# Residue replacements in a nanobody designed against a Janthinobacterium DUF2004 protein

Target, a DUF2004 domain-containing protein from Janthinobacterium: MEMAVTDSLRQQAYALAAAFVHTLDRRDPVALQRDWALSAAVAEEVIDMLDSYFAANQVLSLAPLAQAFVPGKGDRPAVDVYATDAGPLGLECLLLADGEPDEATLHLEMSGHDGALRLHYHYIGS

Starting nanobody, numbered sequentially along the chain: QLQLVESGGGLVQPGGSLRLSCEASGFTSGSILSGWYRQAPGKQRELVAYILSDGTTDYADSVKGRFTISRDNAKNTVYLQMNSLRPEDTAIYYCAKLRLRGYGLLSEYWGKGTPVTVSS

This is the structural model for those sequences.
């Protein structure tokens, strides 16, 4: 059974993902564990992965809300929110460096329902 | 428990200004986003503006350049300064906050709304 991705749900997913990327930008392993439920090992791995893609002085962000869902290259939006067969939302988010697209993509899932989403980090890759 | 109370709405002429306030009571630790939404008669609720915990802001295209979201952490209050108001800004304005409850869990909280009417 496939859950529809409404505009409200997409906007909530965006807000949650943006807050997560803000934590990634700070490279704060304590916040990643406390606020986002990453294990210490995963928090260290994601910071190492970020450092392999980005210089320490680059500012990471999601695409601005006004542009986030507009189809871009390959007809994919910069923040792609989709339903999965298992029920959680899937997200694929381009990570911007100093406001510019880069090759790294953040992969997330979000479980729950409208008004009560929970973020699950999967991986960063290209 | 987080509770949100909006104020500052009212009747204003086109071109006028209003400042909406959203005062939070209760424990606000873990708030990651505060936003203003509005719902005009017969329309769906739409996001107007948001501010993240680090101060980053963004706006709907329809209000960009006219509305400014800000906050005062000491007062647990979020503001929406609305300038150059137009009749199409007429709506009930709602404050919402997203709170990270720990372990990646997001909870959403809403105020009861404050009406704004822009009319001659």
């Amino acid at each position: 059974m496939e859950m529809a991705v409404t505009d409200s749900l997409r906007q909530q997913a965006y807000a949650l993902a943006a807050a997560f990327v803000h934590t990634l930008d700070r490279r704060d392993p304590v916040a990643l564990q406390r606020d986002w439920a990453l294990s210490a090992a995963v928090a260290e791995e994601v910071i190492d992965m970020l450092d392999s893609y980005f210089a320490a002085n680059q500012v990471l962000s999601l695409a601005p809300l006004a542009q986030a869902f507009v189809p871009g290259k390959g007809d994919r939006p910069a923040v792609d929110v989709y339903a999965t067969d298992a029920g959680p939302l899937g997200l694929e988010c381009l990570l911007l460096a100093d406001g510019e697209p880069d090759e790294a993509t953040l992969h997330l899932e979000m479980s729950g329902h409208d008004g009560a989403l929970r973020l699950h980090y999967h991986y960063i890759g290209s | 428990q987080l509770q949100l109370v909006e104020s500052g709405g009212g009747l204003v002429q086109p071109g006028g200004s209003l400042r909406l306030s959203c005062e939070a009571s209760g424990f606000t630790s873990g708030s990651i986003l505060s936003g203003w939404y509005r719902q005009a008669p017969g329309k769906q609720r739409e996001l107007v503006a948001y501010i993240l915990s680090d101060g980053t802001t963004d706006y709907a295209d329809s209000v960009k350049g006219r509305f400014t979201i800000s906050r005062d952490n000491a007062k647990n209050t979020v503001y929406l300064q609305m300038n150059s108001l137009r009749p199409e800004d007429t709506a009930i304005y709602y404050c919402a906050k997203l709170r990270l409850r720990g372990y990646g869990l997001l909870s959403e909280y809403w105020g009861k709304g404050t009406p704004v009417t822009v009319s001659s």

All structures and binding outcomes below were computed rather than measured.

## Round 1: D58I and G102E

With D58I in CDR2 and G102E in CDR3, predicted affinity was lowered relative to the starting design, which remained the incumbent. Binder Asp58 had hydrogen-bonded to the backbone of target Leu65, which an isoleucine side chain cannot do, while binder Gly102 had only grazed target Arg34. The variant could not be placed reliably on the target, and neither replacement could be blamed separately.

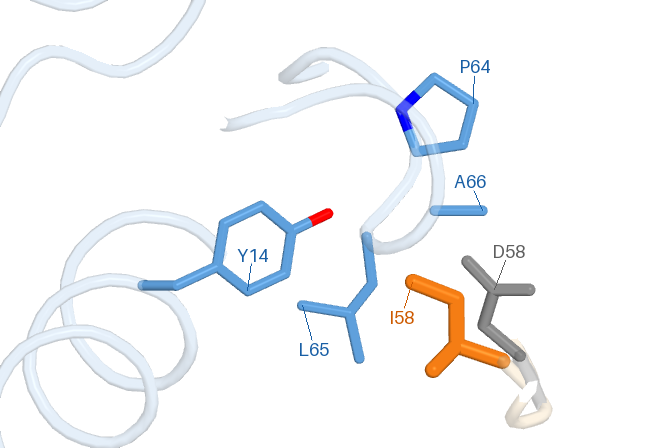
D58I overlaid on the earlier pose, with the old side chain gray, the new one orange, and target Tyr14, Pro64, Leu65 and Ala66 blue. Each close-up shows one of several predicted models, with close polar atoms joined by dashes; the discussion ignores those that don't recur across predictions.

## Round 2: L33S

The L33S variant, set against the incumbent, was a weaker predicted binder. Leu33 in CDR1 had rested against Ala15 on a target helix, whereas the serine variant had no well-defined binding position. A small polar side chain probably covered this nonpolar spot less well than leucine.

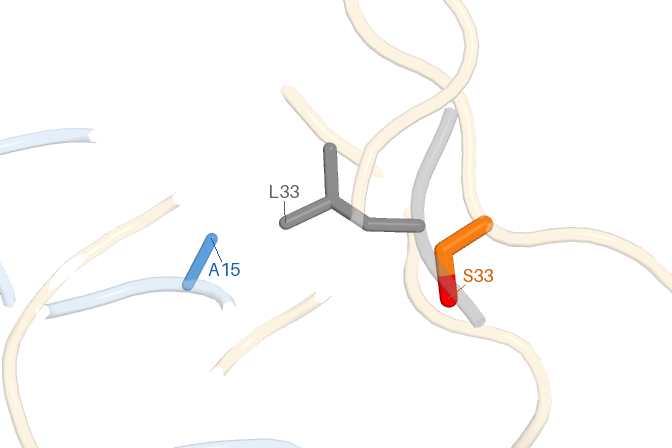
L33S overlaid on the earlier pose, beside target Ala15.

## Round 3: L33T, Y50R and S107F

The combination of L33T, Y50R and S107F was likely a setback for modelled binding. In the incumbent, binder Leu33 met target Ala15, Tyr50 in CDR2 packed against and hydrogen-bonded to target Tyr14, and Ser107 in CDR3 brushed target Gly115. The variant's contacts were uncertain. Making the packing residues at 33 and 50 more polar was a plausible cause, although the effects were not separated.

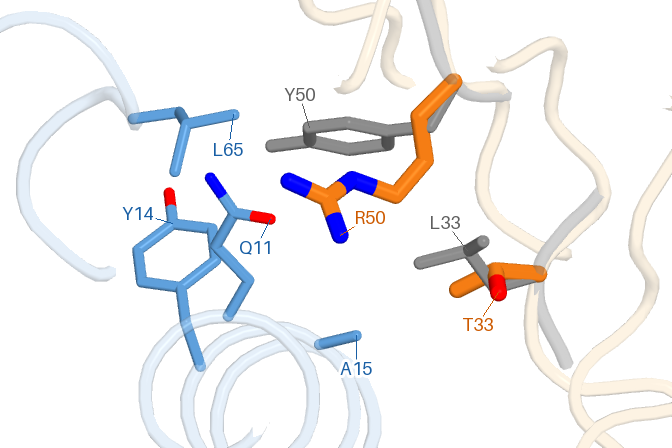
Y50R and L33T overlaid on the earlier pose, with target Gln11, Tyr14, Ala15 and Leu65.

## Round 4: L98Q, L105G and S107E

In the variant with L98Q, L105G and S107E, all in CDR3, predicted recognition of the target was about the same, and the incumbent stayed. Binder Gln98 packed against target Ala15, which leucine had only skimmed, but binder Gly105 gave up leucine's packing on target Arg118. Position 107 remained in marginal contact with target Gly115. The gain and loss may have offset each other.

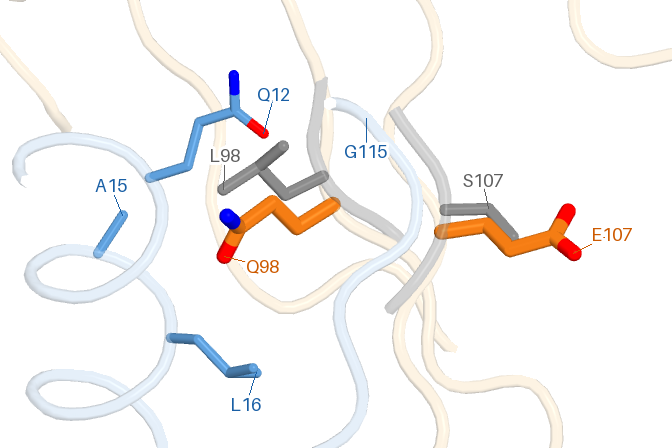
L98Q and S107E with target Gln12, Ala15, Leu16 and Gly115.

## Round 5: L106F

With L106F in CDR3, predicted affinity was raised, and the variant became the incumbent. Binder Leu106 had packed against target Leu16. Phenylalanine kept that contact, reached target Trp36 as well, and formed a main-chain hydrogen bond with the backbone of target Leu117. The larger ring probably filled this hydrophobic site more completely and helped seat the loop along the target strand.

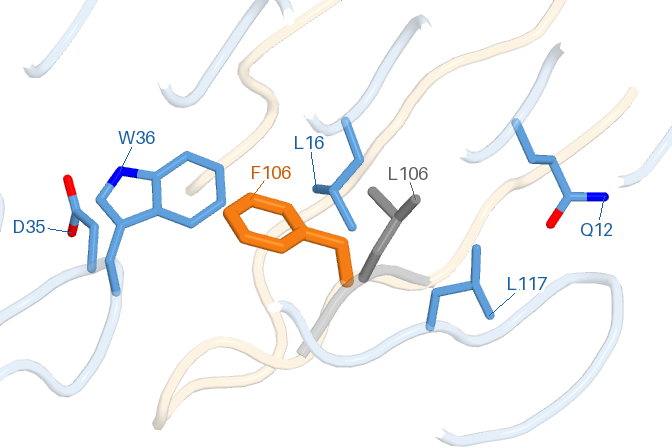
L106F among target Gln12, Leu16, Asp35, Trp36 and Leu117.

## Round 6: G102F

The G102F variant, set against the incumbent, was a stronger predicted binder and was carried forward. Binder Gly102 had lightly touched target Arg118, and Phe102 made no consistent contact with the target. The contacts therefore did not explain the gain.

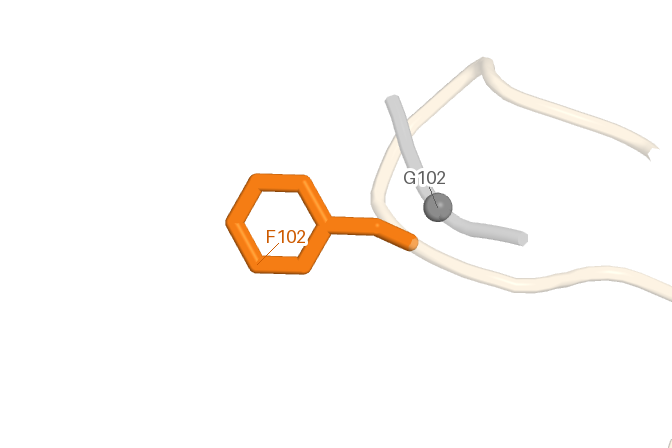
G102F, with no target residue near enough to be drawn.

## Round 7: D54S and G104V

The pairing of D54S and G104V was likely a large setback for modelled binding. Asp54 in CDR2 had lain against target His22, and Gly104 in CDR3 had shared a backbone hydrogen bond with target Asp35. No dependable arrangement emerged for the variant. Branched valine may have obstructed the close main-chain approach that glycine allowed, but D54S could also have contributed.

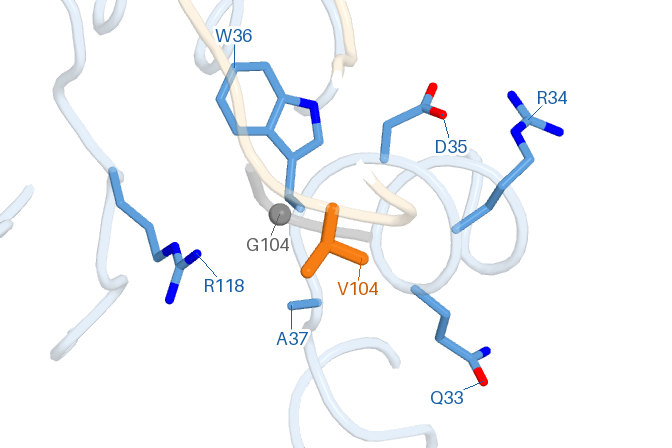
G104V with target Arg34, Asp35, Trp36 and Arg118.

## Round 8: Y50V

In the Y50V variant, predicted recognition of the target was poorer than in the incumbent. Binder Tyr50 had packed against target Tyr14, whereas Val50 found no lasting partner. A hydrogen bond from framework Gln44 to the backbone of target Ser8 also disappeared. Valine was probably too short to span the gap that the aromatic ring had filled.

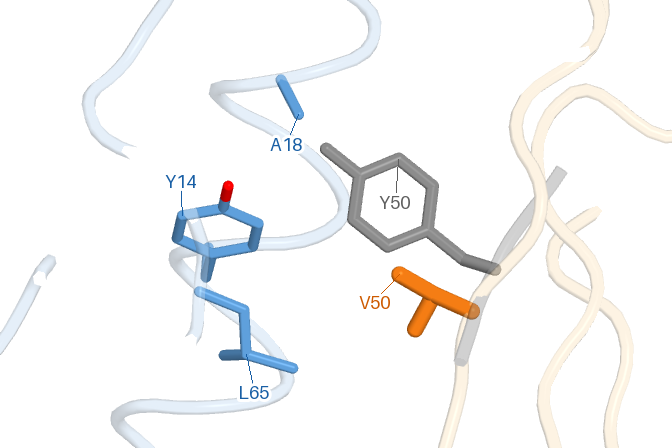
Y50V with target Tyr14, Ala18 and Leu65.

## Round 9: L100D

With L100D in CDR3, predicted affinity was sharply lowered relative to the incumbent. Binder Leu100 had rested on target Asp35, and the variant could not be positioned with confidence. Repulsion between the introduced carboxylate and that of target Asp35 was a reasonable explanation.

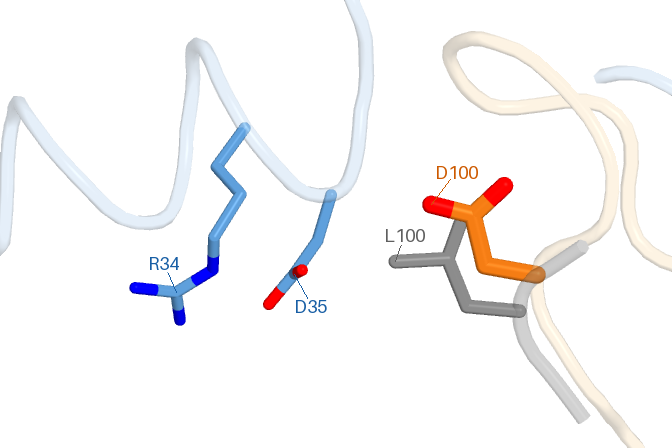
L100D beside target Arg34 and Asp35.

## Round 10: R101Y

The R101Y variant was predicted to be roughly equivalent to the incumbent as a binder and was not adopted. Arg101 in CDR3 had scarcely reached target Ala116, and tyrosine made no persistent contact, consistent with a peripheral position. Hydrogen bonds from binder Gln44 to target Ser8 and from binder Tyr103 to target Arg118 were lost without evident cost.

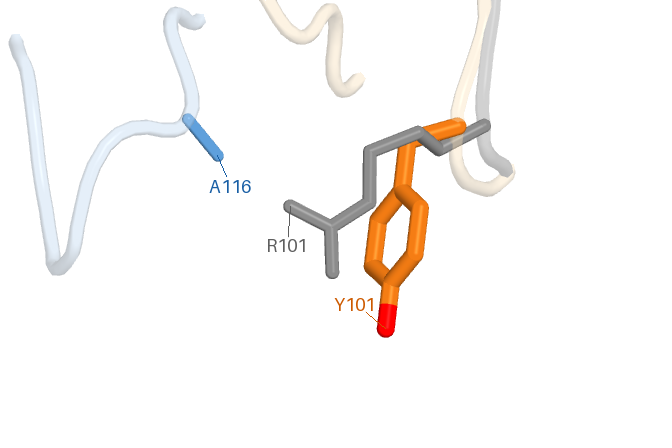
R101Y near target Ala116.

## Round 11: L100R and Y103R

Introducing L100R and Y103R together was likely a severe setback for modelled binding. Binder Leu100 had contacted target Asp35, while binder Tyr103 had packed against target Arg34 and hydrogen-bonded through its backbone to target Arg118. The variant's placement was unreliable. Added positive charge near these target arginines may have outweighed any attraction to the aspartate, though neither replacement was tested alone.

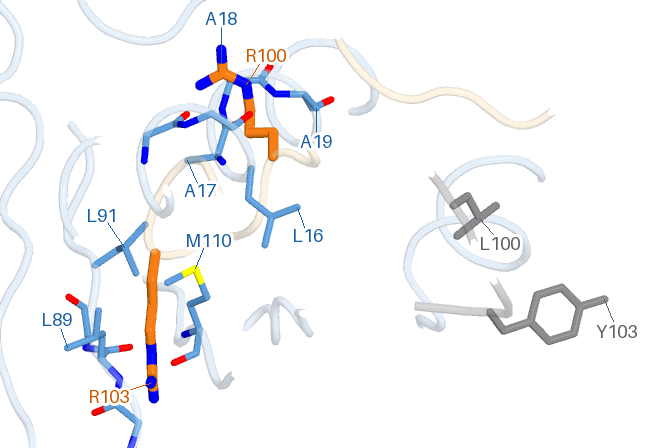
Y103R and L100R overlaid on the earlier pose, with target residues including Tyr14 to Ala19 and Pro88 to Leu91.

## Round 12: F106Y

In the F106Y variant, predicted recognition of the target was poorer. Binder Tyr106 retained phenylalanine's contacts with target Leu16, Trp36 and Leu117 and added a hydrogen bond to the backbone of target Asp35, but binder Gly104 lost its own bond to that backbone. Elsewhere, binder Leu98 gained packing on target Ala15, and binder Glu108 exchanged packing on target Leu117 for a backbone bond with target Gly115. The hydroxyl may have competed with the binder's main chain, displacing an existing interaction.

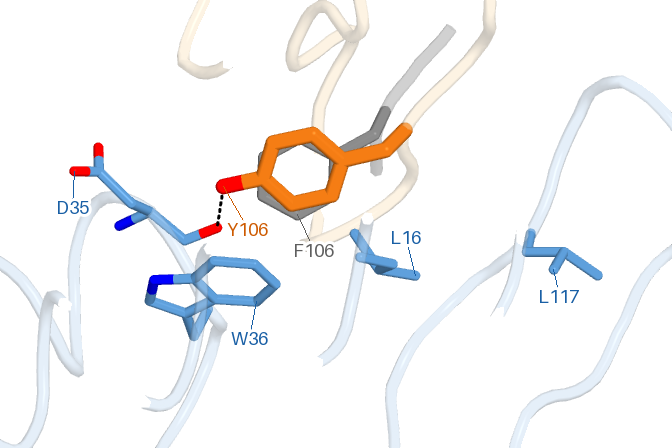
F106Y among target Leu16, Asp35, Trp36 and Leu117.

## Round 13: L33H

With L33H, predicted affinity fell far below that of the incumbent. Binder Leu33 had covered target Ala15, and no trustworthy contacts could be assigned to histidine. Together with L33S, this suggested that the site needed a nonpolar side chain of suitable shape, which neither a small hydroxyl-bearing residue nor a polar ring supplied.

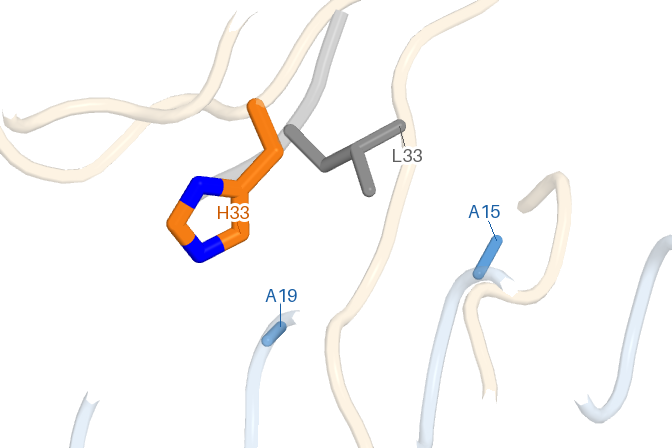
L33H overlaid on the earlier pose, with target Ala15 and Ala19.

## Round 14: S107L and E108F

The variant with S107L and E108F in CDR3 was a stronger predicted binder than the incumbent and succeeded it. Binder Leu107 packed against target Ala116, which serine had only brushed. Binder Phe108 lost glutamate's hydrogen bond to target Gln12 but kept the packing on target Gln12 and Leu117, extended it to Ala15 and Gly115, and formed a backbone bond with the latter.

Binder Tyr50 and Trp110 gained contacts with target Leu65 and Gln12, respectively, while framework Gln44 and Leu47 lost theirs with target Ser8 and Gln11. Broader nonpolar coverage of the helix and strand probably accounted for the joint benefit.

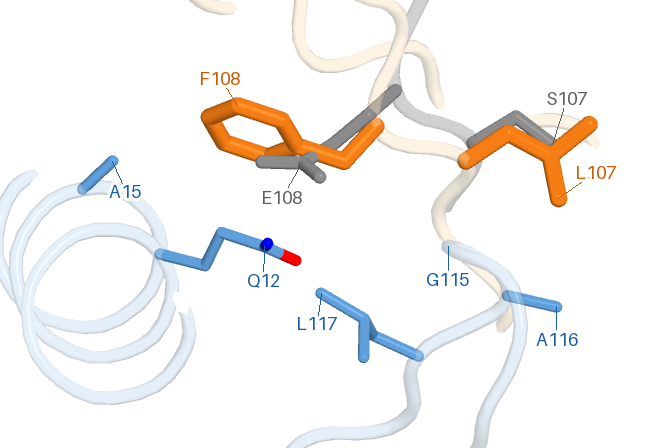
E108F and S107L with target Gln12, Ala15, Gly115, Ala116 and Leu117.

## Round 15: L33D, D54T and Y59R

The set of L33D, D54T and Y59R was likely a major setback for modelled binding. In the incumbent, binder Leu33 met target Ala15, binder Asp54 packed against and hydrogen-bonded to target His22, and Tyr59 in CDR2 grazed target Leu65. The variant settled into no convincing position. A charge at 33 fitted the earlier losses with polar residues there, although the other replacements may have shared responsibility.

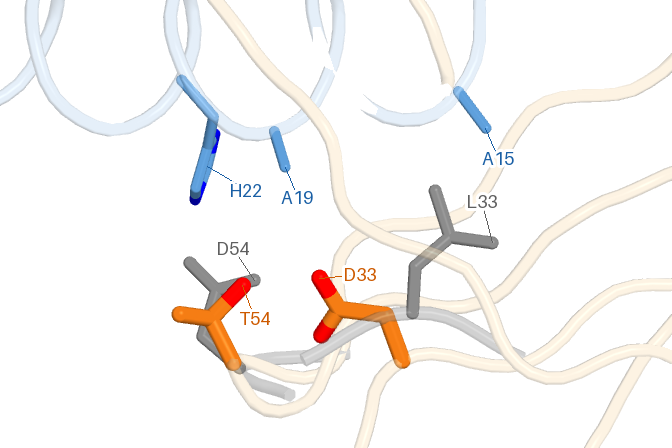
D54T and L33D overlaid on the earlier pose, with target Ala15, Ala19 and His22.

## Round 16: D58E and G104I

In the variant with D58E and G104I, predicted recognition of the target was much poorer. Binder Asp58 had made only glancing contact with target Tyr14, Pro64 and Leu65, whereas binder Gly104 had held its backbone bond to target Asp35. The new contacts could not be established. As in round 7, crowding by a branched side chain at 104 was a plausible cause, but it was again not isolated.

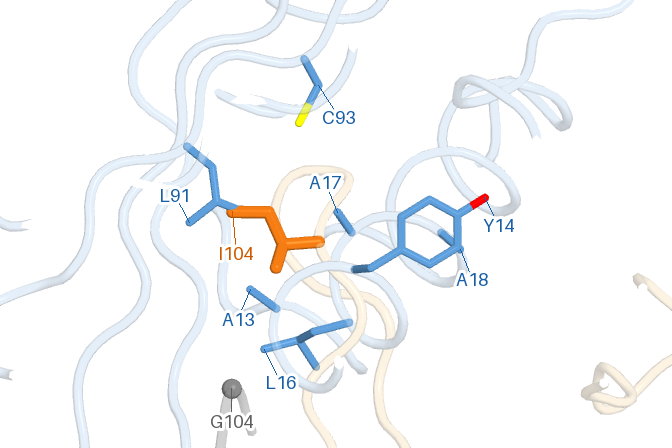
G104I overlaid on the earlier pose, with target residues including Tyr14, Leu16, Leu91 and Cys93.

## Round 17: S31I and R101L

With S31I in CDR1 and R101L in CDR3, predicted affinity was raised, giving a new incumbent. Neither position held a stable contact with the target before or after. Binder Leu107 gained packing on target Gly115 as binder Phe108 lost its backbone bond there, and binder Tyr50 and Tyr103 lost packing on target Leu65 and Arg34, respectively. These shifts offered no clear reason for the improvement.

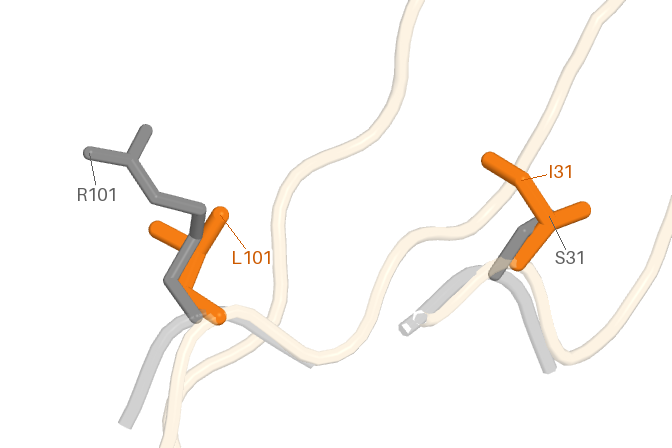
S31I and R101L, with no target residue close enough to appear.

## Round 18: R99V, L100S and F102G

The variant with R99V, L100S and F102G, set against the incumbent, was a stronger predicted binder and was retained. Binder Ser100 kept leucine's packing on target Asp35 and added a hydrogen bond to it. Binder Val99, like the arginine before it, had no regular partner, and the restored Gly102 lightly touched target Arg34 and Asp35.

Binder Ile32 and Tyr50 gained packing on target Ala19 and Ala18, respectively, and binder Tyr103 formed a backbone bond with target Arg34, while binder Leu107 lost packing on target Gly115. A neutral hydrogen-bond donor plausibly suited the aspartate, and glycine may have let the loop adjust, but credit belonged to the set as a whole.

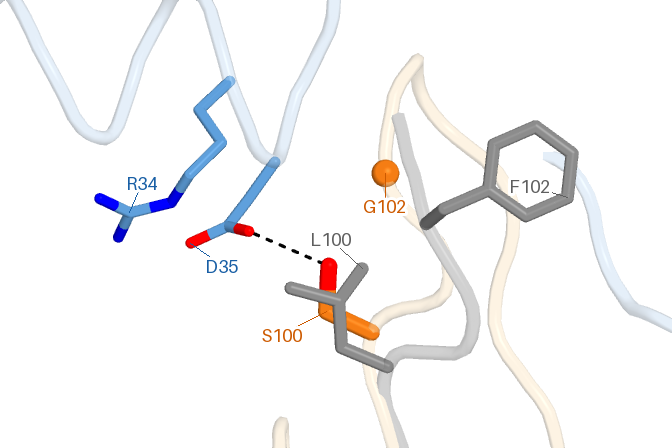
L100S and F102G beside target Arg34 and Asp35.

## Final design and target preferences

The round 18 variant was the best overall and was predicted to bind far better than the starting design, with a confidently modelled interface. It carried S31I, R99V, L100S, R101L, L106F, S107L and E108F, the earlier G102F having been reversed.

Final sequence: QLQLVESGGGLVQPGGSLRLSCEASGFTSGIILSGWYRQAPGKQRELVAYILSDGTTDYADSVKGRFTISRDNAKNTVYLQMNSLRPEDTAIYYCAKLVSLGYGLFLFYWGKGTPVTVSS

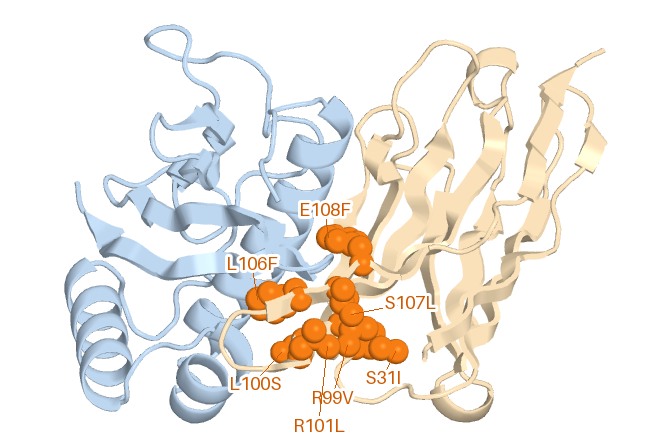
The final complex, with the target pale blue, the binder pale orange and side chains that differ from the start as orange spheres.

The predictions favored a hydrophobic CDR3 segment, with Phe106 against target Leu16 and Trp36, Leu107 on target Ala116, and Phe108 across target Gln12, Ala15 and Leu117. Backbone hydrogen bonds from binder Tyr103, Gly104 and Phe106 accompanied this packing. Opposite target Asp35, they favored an uncharged residue at 100, serine in the best design. Outside CDR3, they favored nonpolar Leu33 on target Ala15 and aromatic Tyr50 on target Tyr14, while binder Asp54 and Asp58 supplied hydrogen bonds to target His22 and Leu65.

The predictions disfavored polar residues at binder position 33, shortening Tyr50 to valine, aspartate at 100 and a ring hydroxyl at 106. On the less direct evidence of combined replacements, they also favored keeping glycine at 104 and avoiding paired arginines at 100 and 103.